Scientist: The surface this nanobody covers is a mostly helical patch on a carrier domain-containing protein from Magnetococcaceae, whose sequence here may be just one domain.
Target: MQQATIAAILAEAITELNRQLPAESRLQSQDSETILVGEGGVLDSLSLITLFVAVEEQLQEQLDLSLSLLDAMADEGNMAHFHTLGRLTQWLVEQA
Starting nanobody: QVQLQESGGGLVQAGGSLRLSCAASGRTFSINTRGWFRQAPGKEREFVAAILLRNGSTNYADSVKGRFTISRDNAKNTVYLQMNSLKPEDTAVYYCAAIGFSPEDPFKLYWGQGTQVTVSS

Structure prediction before any mutation:
């Protein structure tokens, strides 16, 4: 149940981010291999902050899960979890 | 290594205004985005505003849109948060943030020490 909720939160946050971006800057896919952070990624740092803030708000609202994704990503031990949408989804399920 | 110093906090009456400043020093050449977050006692830190240094693009939390404005002075490595029409609900410690990309690490996040803003009714 929480995996499906987390996947929906991420999908809606990406959809909303894309609405705010010019077409050429949008994430072109939303599968598990979609790169969010790191080499090969297309998001700038403002877009990443925007996405993660939206996700944090929904995790708190829907799951009562209080996480700072920005702080977690800045910890070098956690960086790999944020590389792709699939890895972030799996990591969030483990935090819930 | 980047150091951030906030200033401009204080006590203000509801409906009033404050202007926060955040000066950056150290290895700032790789910083691309600056932002403001806030944390009230017993609550999680929440996003307020951010600005992309390259072109000045901004984003704001819904709760502050139309009342707060983020701006920058790249020559001084300083960002500002103009806070107008302040409400008691804006009471918090305000933190500035710097986000950077470097050759060794694709993402870095730095936080300031925070400055208290208190809005009384």
């Amino acid at each position: 149940m929480q995996q499906a909720t987390i996947a929906a939160i991420l999908a809606e946050a990406i959809t909303e981010l894309n609405r705010q971006l010019p077409a050429e800057s949008r994430l072109q896919s939303q599968d598990s291999e979609t790169i969010l952070v790191g080499e090969g990624g297309v998001l700038d740092s403002l877009s990443l902050i925007t996405l993660f803030v939206a996700v944090e708000e929904q995790l708190q609202e829907q799951l009562d899960l209080s996480l700072s994704l920005l702080d977690a990503m800045a910890d070098e031990g956690n960086m790999a979890h944020f590389h792709t949408l699939g890895r972030l989804t799996q990591w969030l399920v483990e935090q819930a | 290594q980047v150091q951030l110093q906030e200033s401009g906090g204080g006590l203000v009456q509801a409906g009033g205004s404050l202007r926060l400043s955040c000066a950056a020093s150290g290895r700032t050449f790789s910083i691309n985005t600056r932002g403001w977050f806030r944390q009230a006692p017993g609550k999680e830190r929440e996003f307020v505003a951010a600005i992309l240094l390259r072109n000045g693009s901004t984003n704001y939390a819904d709760s502050v849109k139309g009342r707060f404005t983020i701006s920058r002075d790249n020559a001084k490595n300083t960002v500002y948060l103009q806070m107008n029409s302040l409400k008691p609900e804006d009471t918090a410690v305000y933190y500035c943030a710097a986000i950077g990309f470097s050759p060794e690490d694709p993402f870095k996040l730095y936080w300031g020490q925070g400055t208290q803003v208190t809005v009384s009714s």
How do they meet?

Colleague: Every structure and outcome here is computed, not measured. The binder's CDR1 and CDR2 cover target D44, S45, L46 and T50. Its CDR3 reaches I49, L70, M73, A74 and M79, while framework residues meet I49, V53, L70 and D71. Numbering is sequential along each chain, with no antibody scheme.

Scientist: Each round edits the incumbent, the best design so far. Binder T58, in CDR2, grazes target L46. Is T58V predicted to engage the target more strongly?

Colleague: Yes, more strongly, so it becomes the incumbent. Valine also only grazes L46, leaving the gain unexplained by contacts.

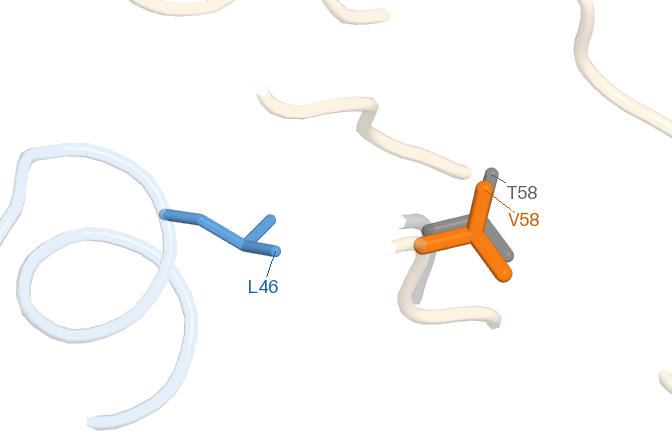
Binder T58V near target L46, with the old side chain gray, the new one orange and target residues blue. Here and below, any dashes link polar atoms that lie close in one sampled model; a bond that most other predictions lack is treated as absent in the text.

Scientist: In CDR3, I99 rests on target I49, and L109 on L70 and A74. Going by the predictions, would I regret ordering I99F/L109I?

Colleague: Probably; predicted binding gets far worse, and no reliable bound arrangement emerges. Both replacements stay hydrophobic, so shape may matter, but this round cannot separate them.

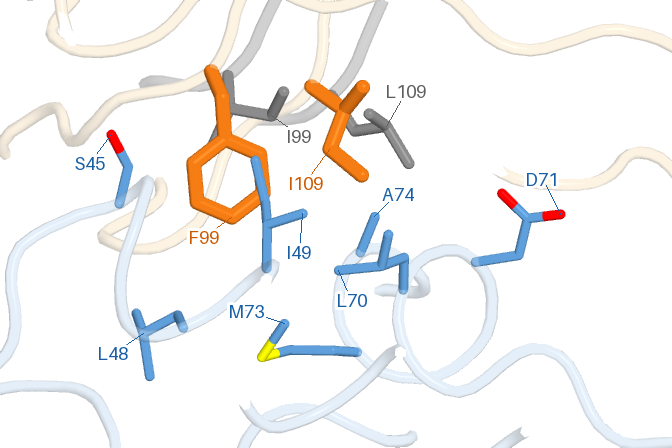
Binder I99F/L109I among target I49, L70 and A74.

Scientist: CDR3's F107 lies against target L48, M73, A74 and M79. How does F107S change predicted affinity?

Colleague: It probably lowers it greatly. The binder can no longer be placed with confidence. A small, polar serine presumably cannot fill the nonpolar space the ring occupies.

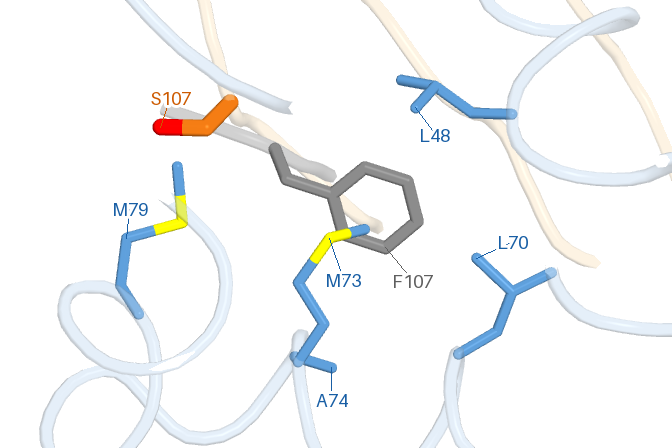
Binder F107S beside target L48, M73, A74 and M79.

Scientist: CDR1's T33 hydrogen-bonds to target S45 and contacts I49. In CDR2, L52 rests on L46 and R54 brushes D44. Does T33A/L52D/R54S raise, lower or preserve predicted binding?

Colleague: It lowers it. A33 only skims S45 and I49, D52 sits near the like-charged target D44, and S54 has no lasting contact. Binder N32 gains a hydrogen bond to S45 and N59 meets L46, apparently without compensating. Any of the replacements could be responsible.

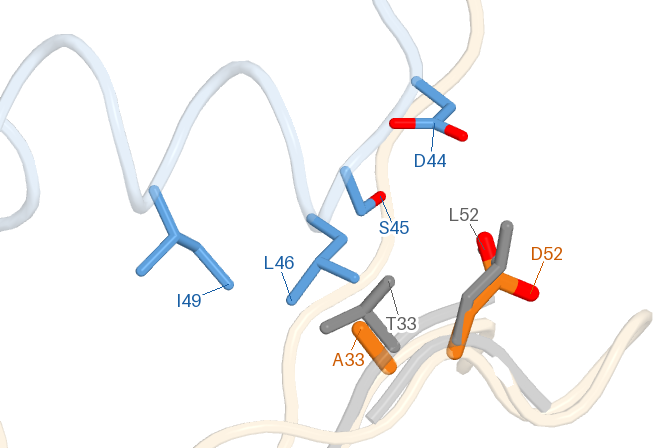
Binder T33A and L52D near target D44, S45, L46 and I49.

Scientist: With T33 still on target S45 and I49, and F107 on its nonpolar patch, would you expect T33F/F107V to destabilise the complex?

Colleague: Yes, it is likely destabilised severely, with no dependable placement. Valine may be too small at 107, as serine seems to be, though the bulky ring at 33 could also contribute.

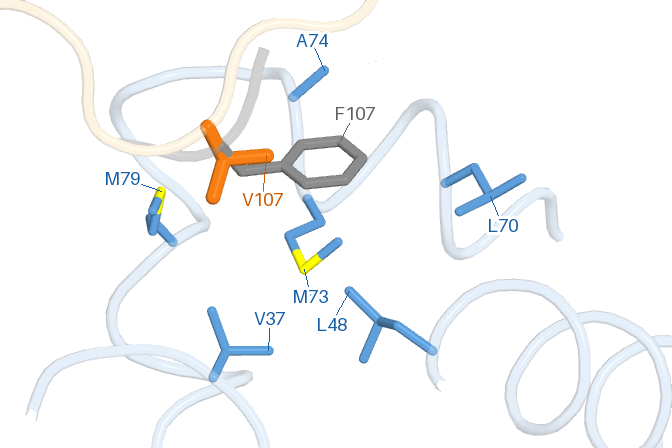
Binder F107V, overlaid on the earlier design's pose, beside target L48, M73, A74 and M79.

Scientist: Binder L109 contacts target L70 and A74. Is L109I alone predicted to engage more strongly?

Colleague: No, far less strongly, and the model finds no convincing complex. Isoleucine is leucine's size but branches nearer the backbone, which suggests a demanding fit. This replacement could by itself account for the I99F/L109I result.

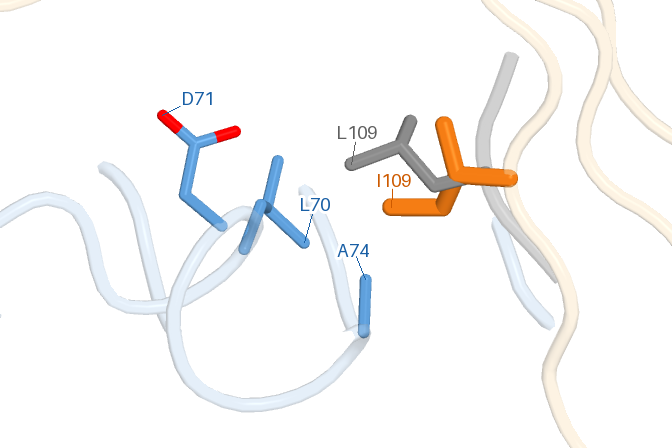
Binder L109I facing target L70, D71 and A74.

Scientist: Binder S57 and V58 graze target L46, while CDR3's E104 has no stable contact. Would I regret ordering S57A/V58T/E104S?

Colleague: Not really; predicted binding is about unchanged, and the incumbent stays. A57 and T58 still graze L46, and S104 just reaches target E39. These positions seem peripheral, although small effects could cancel.

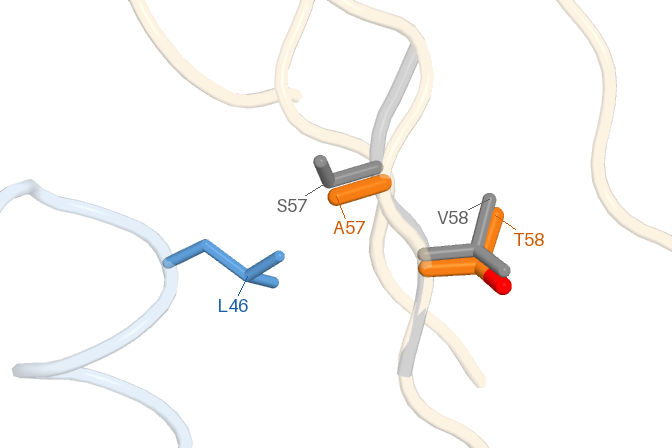
Binder S57A and V58T near target L46.

Scientist: CDR1's N32 lightly touches target S45, as V58 does L46. How does N32D/V58T change predicted affinity?

Colleague: It probably raises it, and both replacements carry forward. Their own contacts stay light, but binder R54 gains a salt bridge to target D44, while binder E44 leaves target S66. With T58 restored, only N32D distinguishes this design from the start, which points to the aspartate, perhaps acting indirectly.

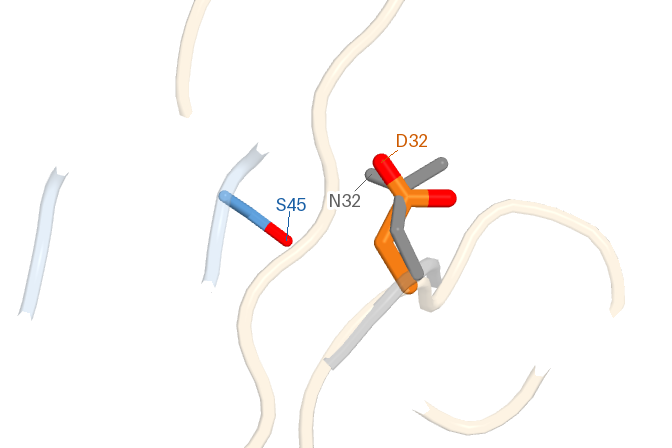
Binder N32D beside target S45.

Scientist: In CDR3, I99 contacts target I49, F101 contacts V37, S45 and L48, and D105 has no regular partner. Does I99F/F101L/D105G raise, lower or preserve predicted binding?

Colleague: It raises it, and all three join the incumbent. F99 keeps I49, L101 lies on D44, S45 and L48, and G105 brushes M79. Binder R45 gains a hydrogen bond to target S68, P106 meets E76, and F107 meets S45. The loop may settle better as a whole, but no single replacement can take the credit.

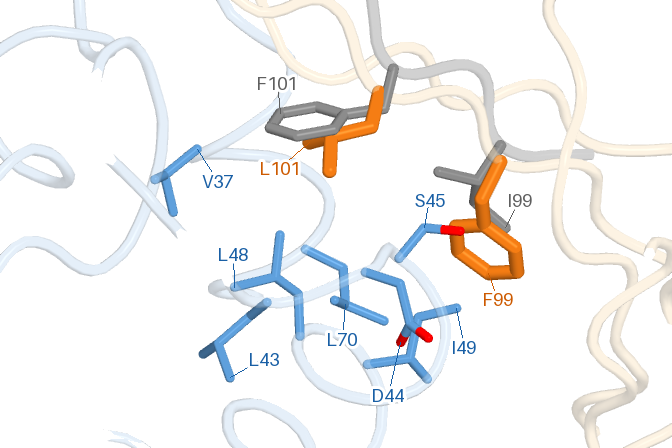
Binder I99F and F101L among target V37, D44, S45, L48 and I49.

Scientist: Binder L52 rests on target L46, and L101 on D44, S45 and L48. Would you expect L52R/L101F to destabilise the complex?

Colleague: Yes, it is likely much less stable. R52 keeps L46 and forms a salt bridge with D44, but F101 only skims S45 and L48. Binder T33 loses its hydrogen bonds to S45 and the L46 backbone, along with its I49 contact. The larger side chains may displace their neighbours.

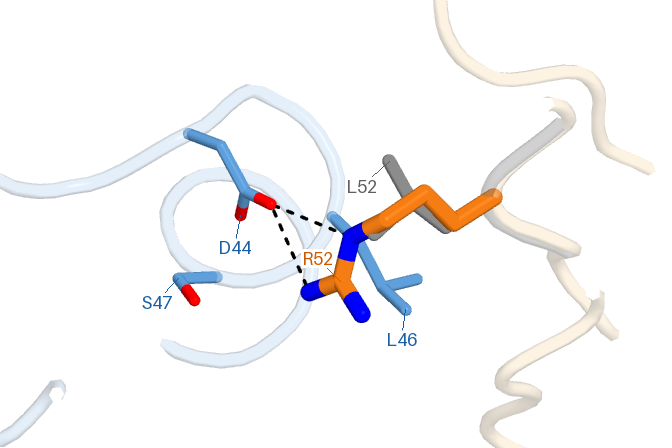
Binder L52R near target D44, L46 and S47.

Scientist: In CDR2, S57 grazes target L46 and N59 hydrogen-bonds to T50. Is S57P/N59W predicted to engage more strongly?

Colleague: No, less strongly. P57 still grazes L46, while W59 lies against Q20 and T50 without the hydrogen bond. Losing that bond may be the cost, or proline may strain the backbone.

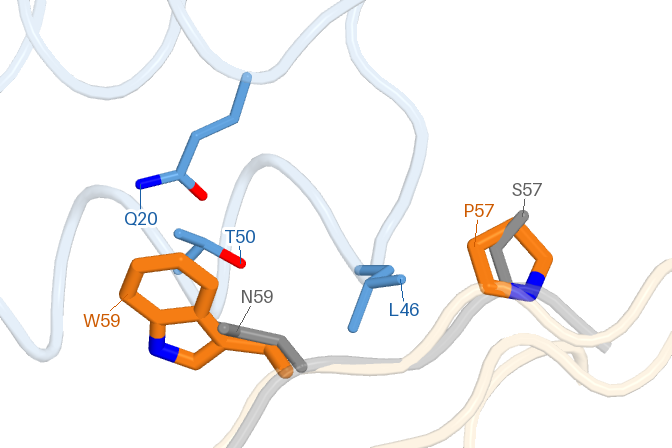
Binder S57P/N59W near target Q20, L46 and T50.

Scientist: In the incumbent, D32 hydrogen-bonds to target S45, and L109 contacts L70, D71 and A74. Would I regret ordering D32Y/L109Y?

Colleague: Probably; predicted binding falls sharply, with no trustworthy bound position. Tyrosine may overfill the space at 109, though replacing D32 could hurt too.

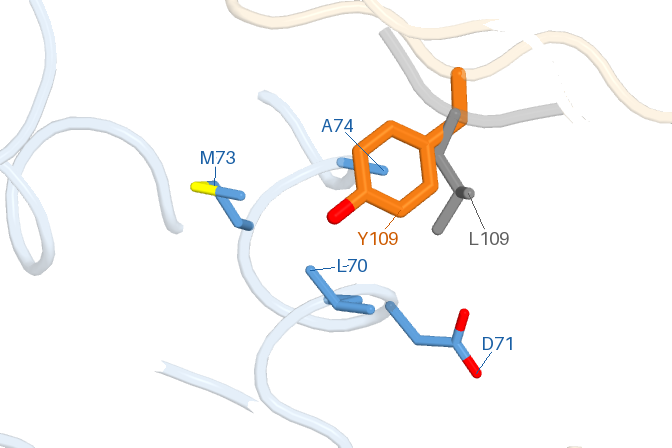
Binder L109Y beside target L70, D71, M73 and A74.

Scientist: Binder L52 contacts target L46, and E104 brushes M79. How does L52D/E104S change predicted affinity?

Colleague: It probably raises it, giving a new incumbent. The contacts don't explain why: D52 sits near the like-charged target D44, S104 has no lasting partner, and binder T33 loses its hydrogen bonds to S45 and L46. L52D accompanied a loss earlier, when T33 and R54 were also replaced, so its effect may depend on its surroundings.

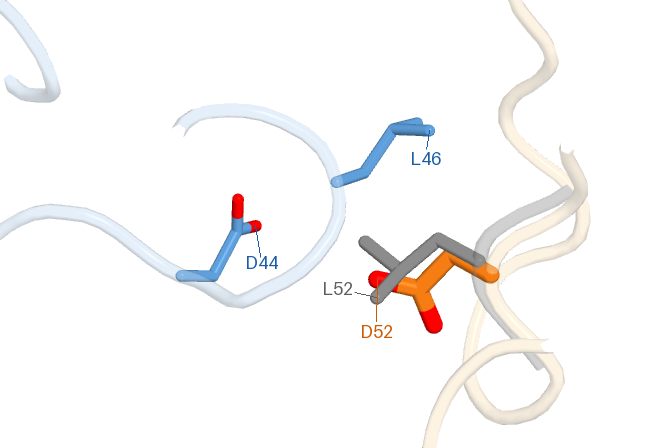
Binder L52D near target D44 and L46.

Scientist: Binder S57 grazes target L46, F99 rests on I49, and CDR3's P106 on M79. Does S57R/F99Y/P106G raise, lower or preserve predicted binding?

Colleague: It lowers it. R57 forms a salt bridge with D44 and contacts L46, and Y99 keeps I49, but G106 hardly reaches M79. Losing proline's packing and rigidity, or adding a hydroxyl beside I49, may outweigh the new charge pair.

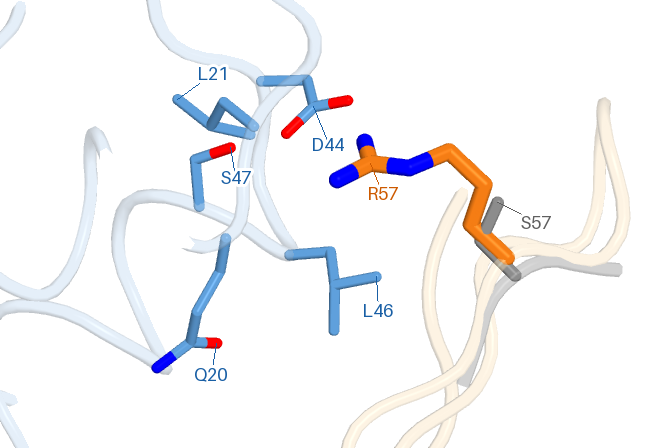
Binder S57R near target D44, L46 and S47.

Scientist: Binder D32 hydrogen-bonds to target S45, S57 grazes L46, and CDR3's G100 brushes S45. Would you expect D32K/S57A/G100D to destabilise the complex?

Colleague: Yes, it is likely destabilised badly. K32 only grazes S45, A57 still brushes L46, and D100 finds no steady partner. Binder L101 shifts from D44 to S45, and L109 loses A74. S57A was part of a neutral round, so I suspect the charge reversal at 32 or the loss of glycine's flexibility at 100.

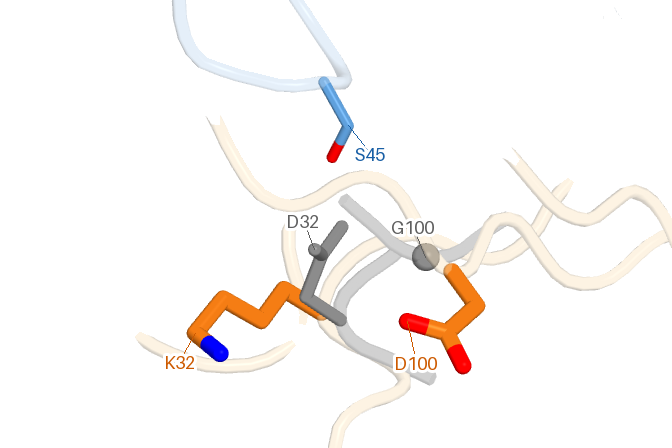
Binder D32K and G100D near target S45.

Scientist: Binder D32 bonds to target S45, F99 contacts I49, and L109 contacts L70, D71 and A74. Is D32Y/F99W/L109F predicted to engage more strongly?

Colleague: No, far less strongly; no credible docking remains. All three side chains grow, so crowding is plausible, though I cannot say where.

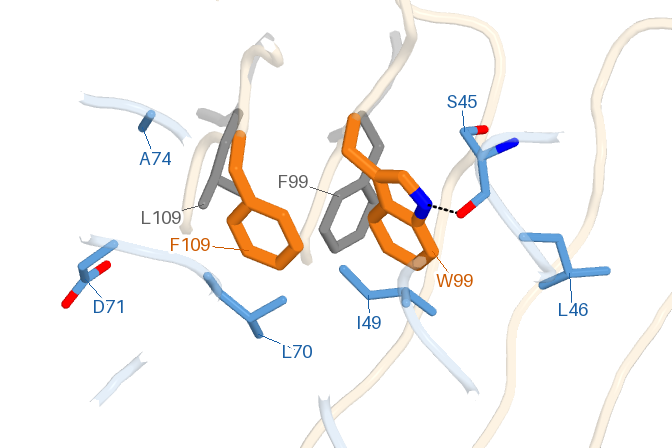
Binder F99W and L109F among target I49, L70, D71 and A74.

Scientist: With F99 on target I49 and L109 on L70, D71 and A74, would I regret ordering F99K/L109Y?

Colleague: Probably; predicted binding is far worse, and the binder's position is uncertain. Lysine would bring a charge to a nonpolar contact, and tyrosine again may not fit at 109.

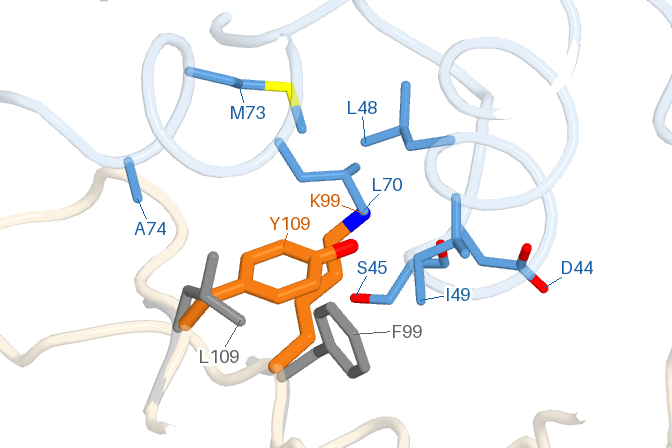
Binder F99K/L109Y, overlaid on the earlier design's pose, among target I49, L70 and A74.

Scientist: Which design comes out best?

Colleague: The incumbent from the L52D/E104S round, carrying N32D/L52D/I99F/F101L/E104S/D105G relative to the start. Its predicted binding is far better, and its interface is modelled with confidence.
Final nanobody: QVQLQESGGGLVQAGGSLRLSCAASGRTFSIDTRGWFRQAPGKEREFVAAIDLRNGSTNYADSVKGRFTISRDNAKNTVYLQMNSLKPEDTAVYYCAAFGLSPSGPFKLYWGQGTQVTVSS

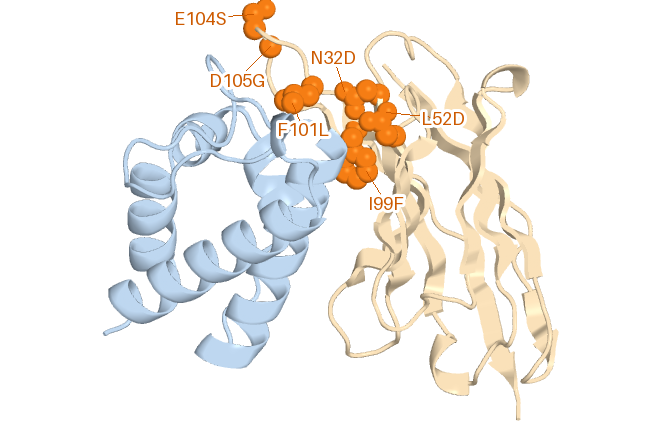
The final complex, with the target pale blue, the binder pale orange and side chains that differ from the start as orange spheres.

Scientist: So what does this target want from a binder?

Colleague: The predictions favor a closely fitted hydrophobic core. The clearest preferences are binder L109, against target L70, D71 and A74, and F107, against S45 and M73, since a single replacement at either brings a large predicted loss. Supporting them are F99 on I49, P106 on M79, L101 on D44, and framework F37 on L70 and F47 on I49 and V53.

Around that core, they favor short polar side chains: binder D32 bonding to target S45, N59 bonding to T50, and T33 resting on L46. Binder R54 pairs with target D44, while framework R45 and W111 hold D71, with R45 also bonding to S68. The framework contacts are untested, and D52 with S104 is favored only as a pair.

They argue against shrinking 107 or reshaping 109 and, less cleanly, against bulky or positive side chains at 32. Nor is an extra salt bridge to target D44 enough, since both designs that add an arginine for that contact lose predicted binding overall.